Researcher: The target is a DUF4440 domain-containing protein from Hypocreales fungi, and the design is a 91-residue minibinder.

Target sequence: MGEPKKGTILARNKEGTLEASALLWRALTSDKPETFRKYVTKDAVLAEPDRRVYSPKTEPTLDEYIEDDYEPWTAYKIHGEPEFVEIDMMASALTYRVTAWKLKGGEMVATEGWCSSVFRQGPGGDWRCCCHHMAKI

Starting binder: DEEEERRKLLILLQEYFNLDQLRRLNKRGIKQLLRSILEVNRNDPDDDDDPFQFLADADDDEEDEELEVLVNAFVDDVEELIEARKRRRRR

The predicted pose of the binder on its target:
């Protein structure tokens, strides 16, 4: 399947999804919980490379994790073009390989992983992340 | 020519990071980050357009020296941007 034709609903949704992915990674590299809440839905599920999962149902909850314990990535690189999946008119996903960097014990550590990010379109037409899983390679 | 290539590299590398996060790093941390980014980019099988191709014309010893010069120049620019931002916030 080639790139969607420009001006179609599919092309518009892919563009919005890619923008939402960039905003998700702005949140993942931010030390401000308000940035996270802006680009990630309240009911989201976050699965971290250390195999911990955070959601409204977990202990700690996603909101508690973001407020109290989240350590932002310092940098990231998405390798190549993300694979886009249209789930329906208002839901989409991206699958992509990433390398992300974070200080651990004073050393800059690179973590390579596969990400799946799922997005939902809101009433105003904006796309926000509702599920993000980074599986370490 | 070297100045223009340095500018292109700095623009490209800013795609990898958030300036707010760089303020948490000392010069050593920034160098570690930059070297790691460059090494990952060099070895990336999914990236056909290597923005660091200008390093490929050097042998290993020359490449290390050129890389160190670029890393130090980049670190100085980033530190200057971070310090300017700190002064603006403290007023």
């Amino acid at each position: 399947m080639g790139e969607p034709k420009k001006g179609t609903i599919l092309a518009r949704n892919k563009e919005g999804t890619l923008e939402a992915s960039a905003l998700l990674w702005r949140a993942l590299t931010s030390d401000k919980p308000e940035t996270f809440r802006k680009y990630v839905t309240k009911d989201a599920v976050l699965a971290e490379p250390d195999r911990r999962v955070y959601s409204p149902k977990t202990e700690p909850t996603l909101d508690e994790y973001i407020e109290d314990d989240y350590e932002p990535w310092t940098a990231y690189k998405i390798h190549g073009e993300p694979e886009f999946v249209e789930i329906d008119m208002m839901a989409s996903a991206l699958t992509y390989r990433v390398t992300a960097w974070k200080l651990k014990g004073g050393e800059m550590v690179a973590t390579e992983g596969w990400c799946s990010s799922v997005f939902r379109q809101g009433p105003g037409g904006d796309w926000r992340c509702c599920c993000h899983h980074m599986a370490k390679i | 020519d070297e100045e223009e290539e340095r500018r292109k590299l700095l623009i490209l590398l800013q795609e990898y990071f958030n300036l707010d996060q760089l303020r948490r790093l000392n010069k050593r941390g920034i160098k570690q980050l930059l070297r790691s980014i460059l090494e990952v980019n060099r070895n990336d099988p999914d990236d056909d357009d290597d923005p660091f191709q200008f390093l490929a014309d050097a042998d290993d010893d020359e490449e290390d020296e050129e890389l160190e010069v670029l890393v130090n120049a980049f670190v100085d620019d980033v530190e200057e941007l971070i310090e300017a931002r700190k002064r603006r916030r403290r007023r």

Where do they meet?

Modeller: Mainly on the target's strands, around A75, K77, W101 and M108, with nearby loops and the helix bearing T29 at the edges. Every structure and binding effect here is a computer prediction, not a measurement.

Researcher: What does S36E do, in the binder's third helix?

Modeller: It ranks worse than the starting design, which remains the incumbent. Serine both hydrogen-bonds to target W101 and lies against it, whereas glutamate only lies against it. Binder R28 and Q32 also lose their bonds to target E107. A longer, charged side chain may fit poorly beside this tryptophan.

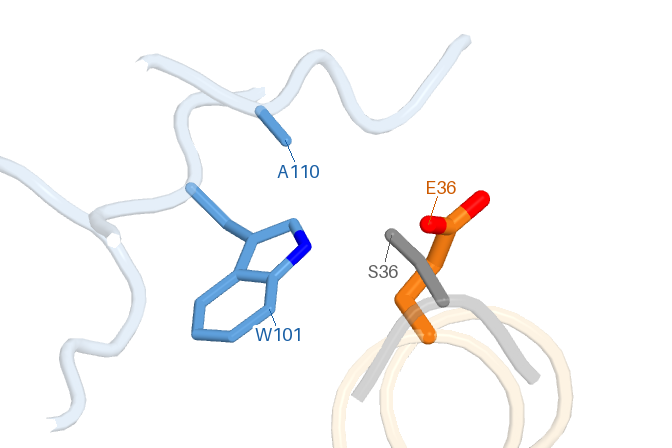
Binder edit S36E near target W101 and A110, with the old side chain gray, the new one orange and target residues blue. Here and below, any dashes link polar atoms that lie close in one sampled model; the text goes by what most predictions agree on, which may be fewer bonds.

Researcher: And R23K, in the second helix?

Modeller: The ranking is essentially unchanged, so the incumbent stays. Neither side chain makes lasting contact with the target, and the positive charge is preserved.

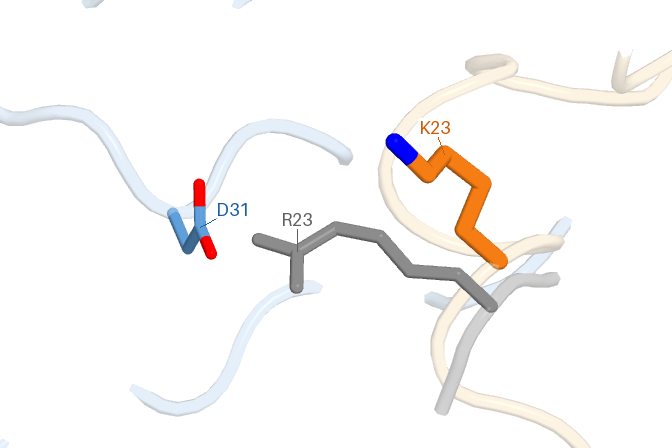
Binder edit R23K, with target D31.

Researcher: What about S36R together with D46S?

Modeller: That variant is computed to be strongly unfavorable and is dropped. In the incumbent, S36 bonds to target W101, while the loop residue D46 rests on target H79 and forms a salt bridge with R97. The variant has no reliable pose. Arginine could crowd the tryptophan, but this pair cannot separate the two edits.

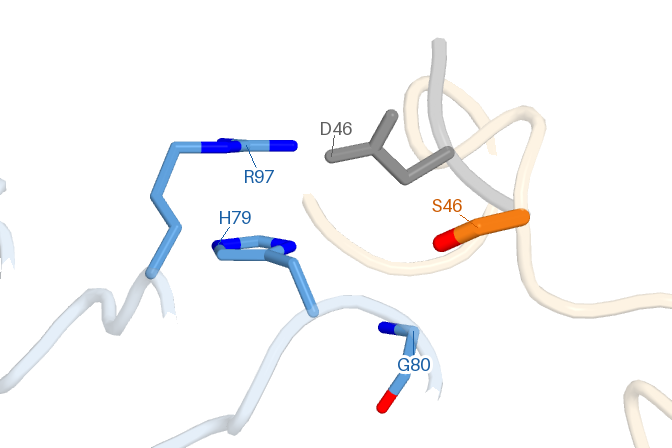
Binder edit D46S, with target H79, G80 and R97.

Researcher: How does Y16G with R28D fare?

Modeller: It ranks about level and is not kept. Glycine, in the first helix, gives up tyrosine's hydrogen bond and packing with target K77, but retains the backbone hydrogen bond to target Y76. Aspartate loses R28's salt bridge with target E107, and binder Q21 and Q32 shed contacts too. The contacts don't explain why this costs so little, though the surviving backbone bond may help.

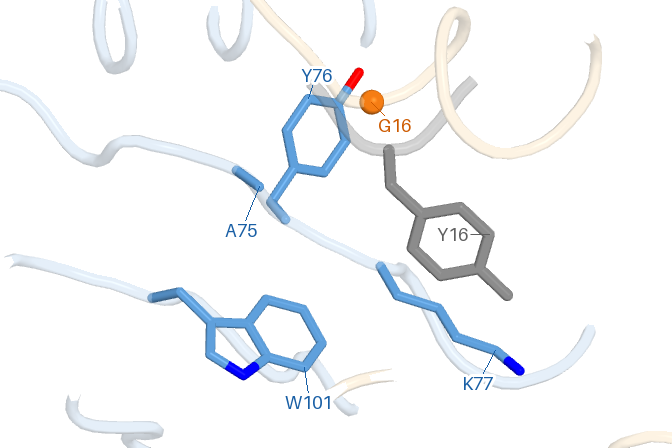
Binder edit Y16G, with target A75, Y76, K77 and W101.

Researcher: What happens with L33I and I37V, both in the third helix?

Modeller: They give a far poorer predicted binder, so the incumbent stands. L33 nestles against target A75, W101 and M108, and I37 also leans on W101. After the edits, the binder cannot be placed with confidence. Moving a branch closer to the backbone at 33 and removing a carbon at 37 may spoil a close hydrophobic fit, though either edit could be responsible.

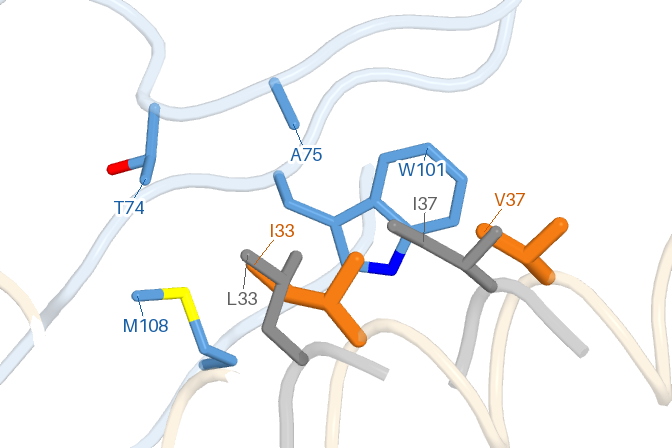
Binder edits L33I and I37V, with target T74, A75, W101 and M108.

Researcher: And A56E in a loop, plus A73E in the fourth helix?

Modeller: The calculation is indifferent, and neither is adopted. Neither position engages the target, before or after. Elsewhere, binder D20 approaches the like-charged target D31, and binder Q21 and R24 lose some packing, at no evident net cost.

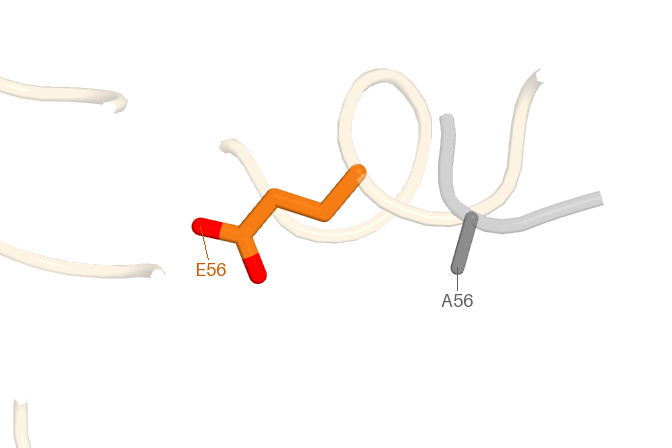
Binder edit A56E, with the old binder laid onto the new pose and no target residue near enough to draw.

Researcher: What does G29Q do in the third helix?

Modeller: The calculation favors it, and it becomes the incumbent. Glycine only grazes target M108. Glutamine reaches target L103 and hydrogen-bonds to the backbone of target G106. Its carbon chain can lie on the leucine while its amide meets the loop, which plausibly explains the gain.

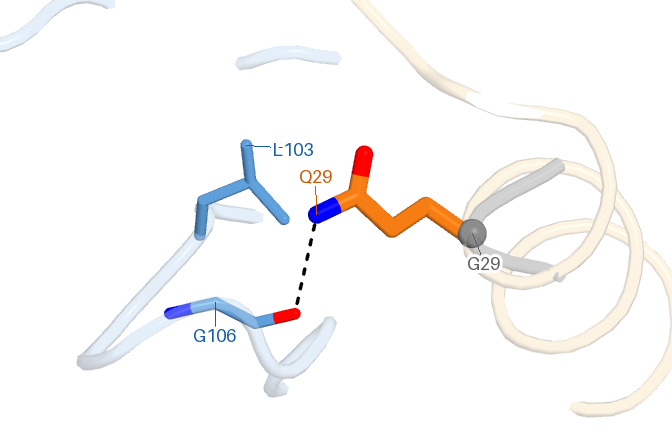
Binder edit G29Q, with target L103 and G106.

Researcher: What about L12Q with F17I?

Modeller: This variant ranks better, and both edits carry forward. Position 12, in the first helix, stays clear of the target. In the following loop, isoleucine covers target A75 as phenylalanine did. Binder N18 gains a backbone hydrogen bond with target T74, and binder D47 settles against target K77. The smaller side chain at 17 might let the backbones approach, but neither edit is isolated.

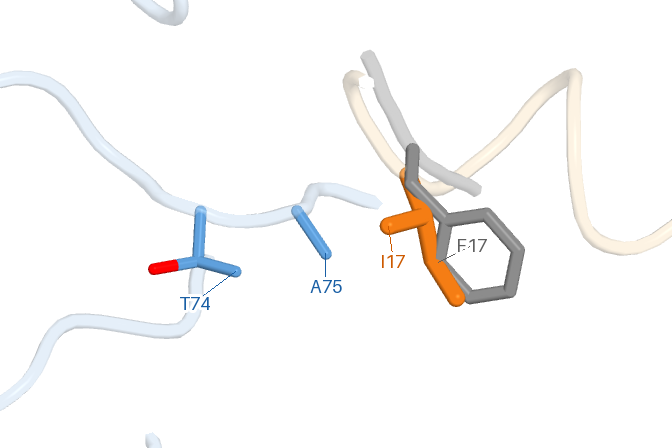
Binder edit F17I, with target T74 and A75.

Researcher: How do Y16D and Q32E compare with that incumbent?

Modeller: The pair is disfavored by the calculation and set aside. Aspartate loses tyrosine's backbone bond to target Y76 and its packing on K77, only brushing A75 and Y76. In the third helix, Q32 hydrogen-bonds to target E107 and the M108 backbone, whereas glutamate just puts a negative charge near E107. Binder N18 and R28 lose their bonds to the target backbone, although binder D20 gains a salt bridge with target K32. Repulsion and lost backbone pairing are both plausible causes.

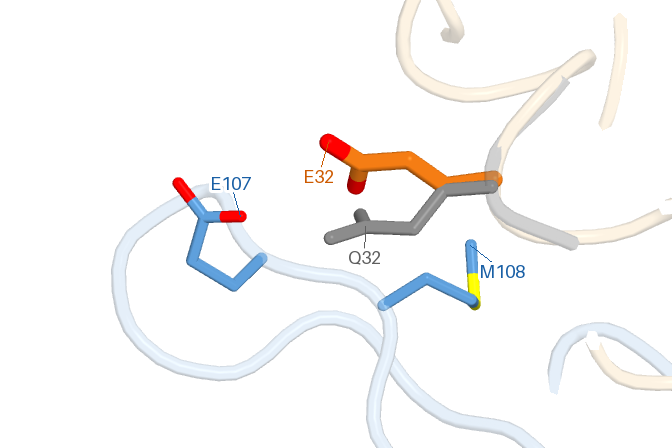
Binder edit Q32E, with target E107 and M108.

Researcher: And Q21R, in the second helix?

Modeller: It is computed to be neutral, so glutamine stays. Arginine trades a hydrogen bond to the backbone of target T29 for salt bridges with target D31 and E71, while still resting on P72 and T74. The exchange seems even, perhaps because water competes for such charges.

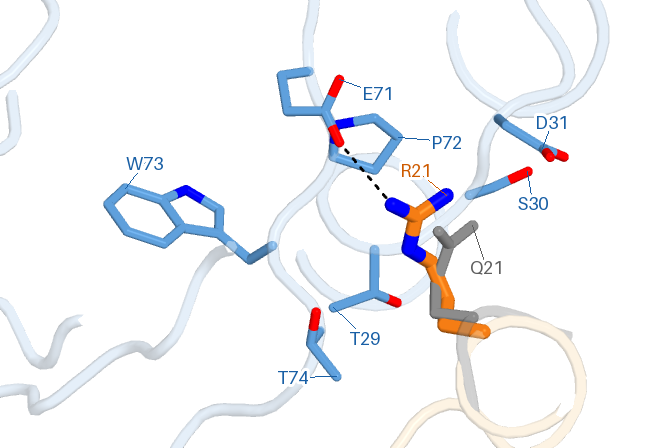
Binder edit Q21R, with target T29, D31, E71, P72 and T74.

Researcher: What does I37M do?

Modeller: It is a comparable predicted binder and is not retained. Methionine lies on target W101 just as isoleucine does, suggesting that either sizeable hydrophobic side chain can serve here.

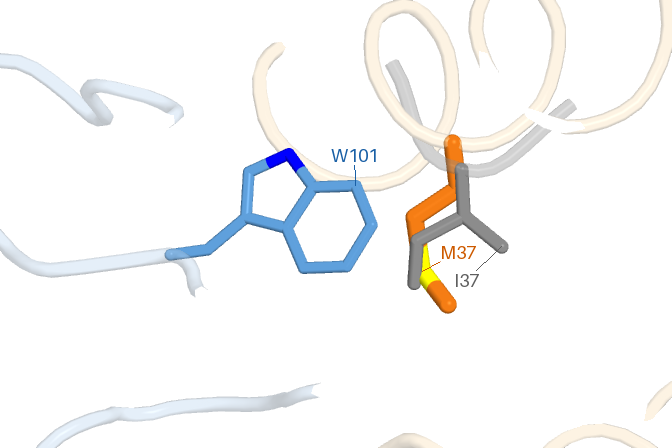
Binder edit I37M, with target W101.

Researcher: What about D46S alone?

Modeller: The ranking hardly moves, and the incumbent holds. Serine gives up the contact with target H79 and the salt bridge with R97, merely skimming G80, while binder Y16 gains a hydrogen bond to target K77. This points to S36R as the likelier problem in the earlier pair, although the surrounding design now differs.

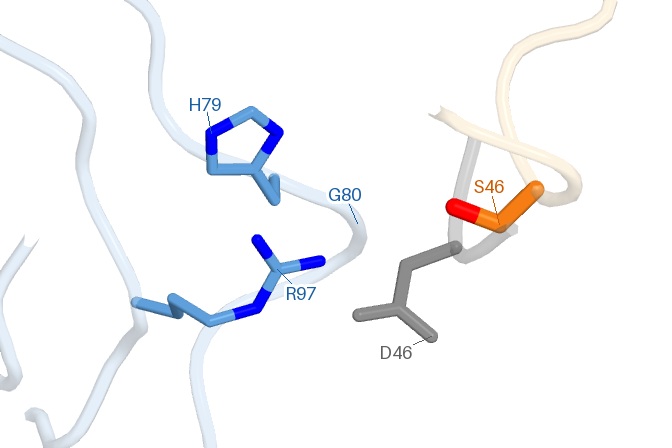
Binder edit D46S, with target H79, G80 and R97.

Researcher: And N41A, in the third helix?

Modeller: That also ranks about the same and is not kept. Asparagine touches and hydrogen-bonds to target K77, and alanine does neither. Binder D44 and D47 lose contacts with that lysine too, so these interactions appear to add little overall.

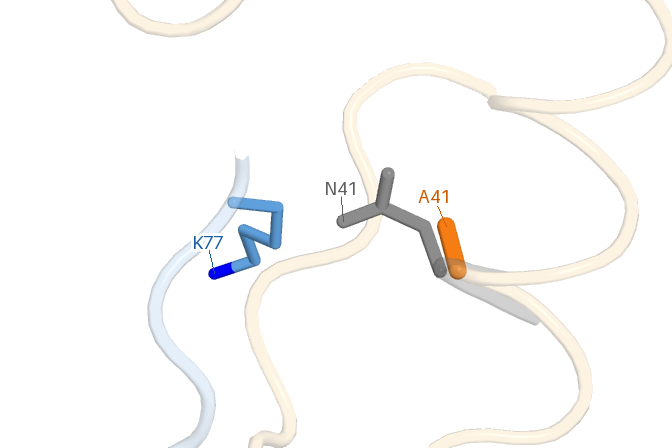
Binder edit N41A, with target K77.

Researcher: How does I17N with L33S fare?

Modeller: It ranks far worse and is discarded. I17 covers target A75, and L33 contacts target A75, W101 and M108. With both made polar, no trustworthy pose emerges. Losing hydrophobic cover is a likely reason, but the edits' shares are unknown.

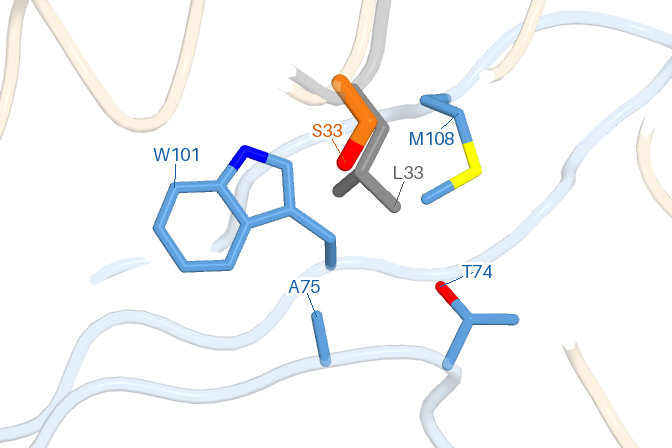
Binder edit L33S, with target T74, A75, W101 and M108.

Researcher: What about R24K with N43R?

Modeller: Together they are computed to be favorable, making a new incumbent. In the second helix, lysine keeps arginine's salt bridge with target D31 but not its packing. Position 43, in the third helix, has no persistent target contact either way. Binder Y16 gains a hydrogen bond to target K77, while binder D46 lets go of target H79 and R97. These shifts don't clearly explain the improvement.

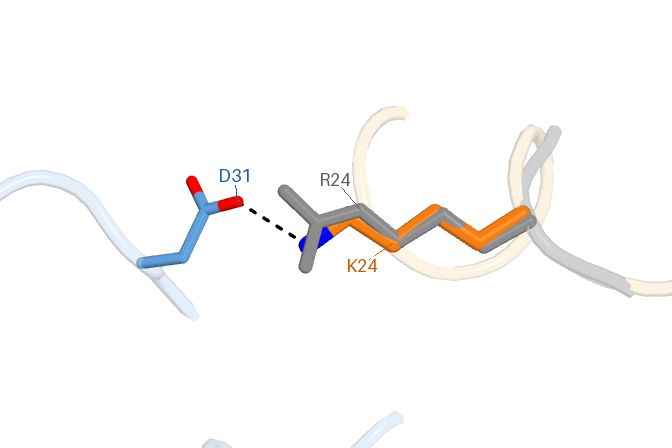
Binder edit R24K, with target D31.

Researcher: And N18L, in the loop after the first helix?

Modeller: The calculation strongly disfavors it, so asparagine stays. N18 touches and hydrogen-bonds to target T29, and its backbone pairs with target T74. Leucine keeps only the packing on T29, and binder Q21 comes off target P72. The asparagine probably both supplies a polar partner and shapes the loop for backbone pairing.

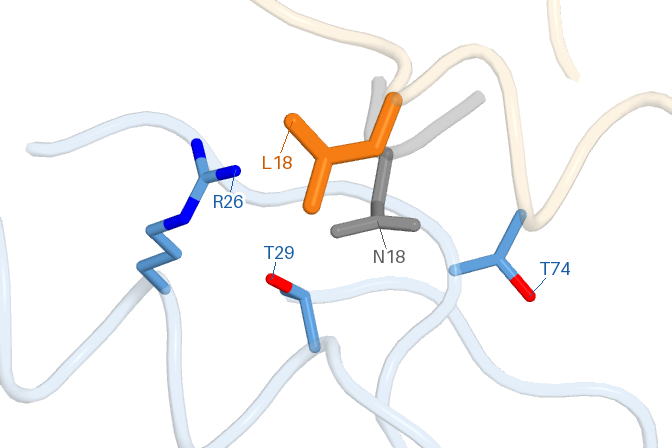
Binder edit N18L, with target R26, T29 and T74.

Researcher: Which design comes out best overall?

Modeller: The one carrying L12Q, F17I, R24K, G29Q and N43R. It is a far better predicted binder than the start, with a confidently modelled interface.

Final binder: DEEEERRKLLIQLQEYINLDQLRKLNKRQIKQLLRSILEVNRRDPDDDDDPFQFLADADDDEEDEELEVLVNAFVDDVEELIEARKRRRRR

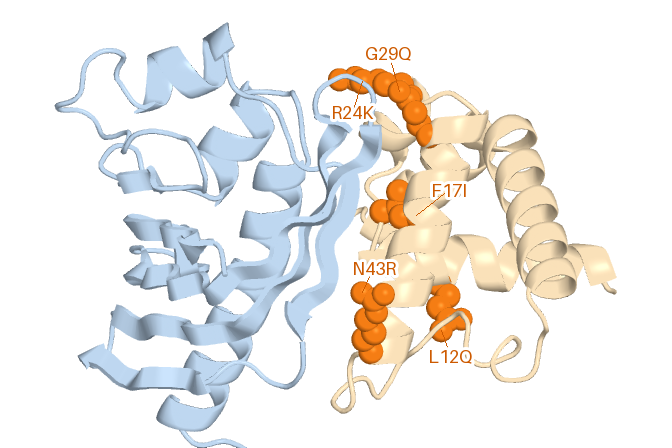
The final complex, with the target pale blue, the binder pale orange and side chains that differ from the start as orange spheres.

Researcher: So what does this target want from a binder?

Modeller: The predictions favor hydrophobic cover over target A75, W101 and M108, supplied by binder I17, L33 and isoleucine or methionine at 37, with L25 and V40 alongside. Both variants replacing L33 rank far worse, though each includes another edit. Beside target W101, they favor a small, polar serine at binder position 36 over long, charged side chains.

Around that patch, they favor well-placed hydrogen bonds: binder N18 to target T29, the binder backbone at 16 and 18 to target Y76 and T74, and binder Q29 to the target G106 backbone. Leucine at 18 is best avoided, and so, less certainly, is a negative charge at 32 facing target E107. Binder positions 21, 41 and 46 look more forgiving, since polar contacts there can be traded or lost with little change in predicted binding.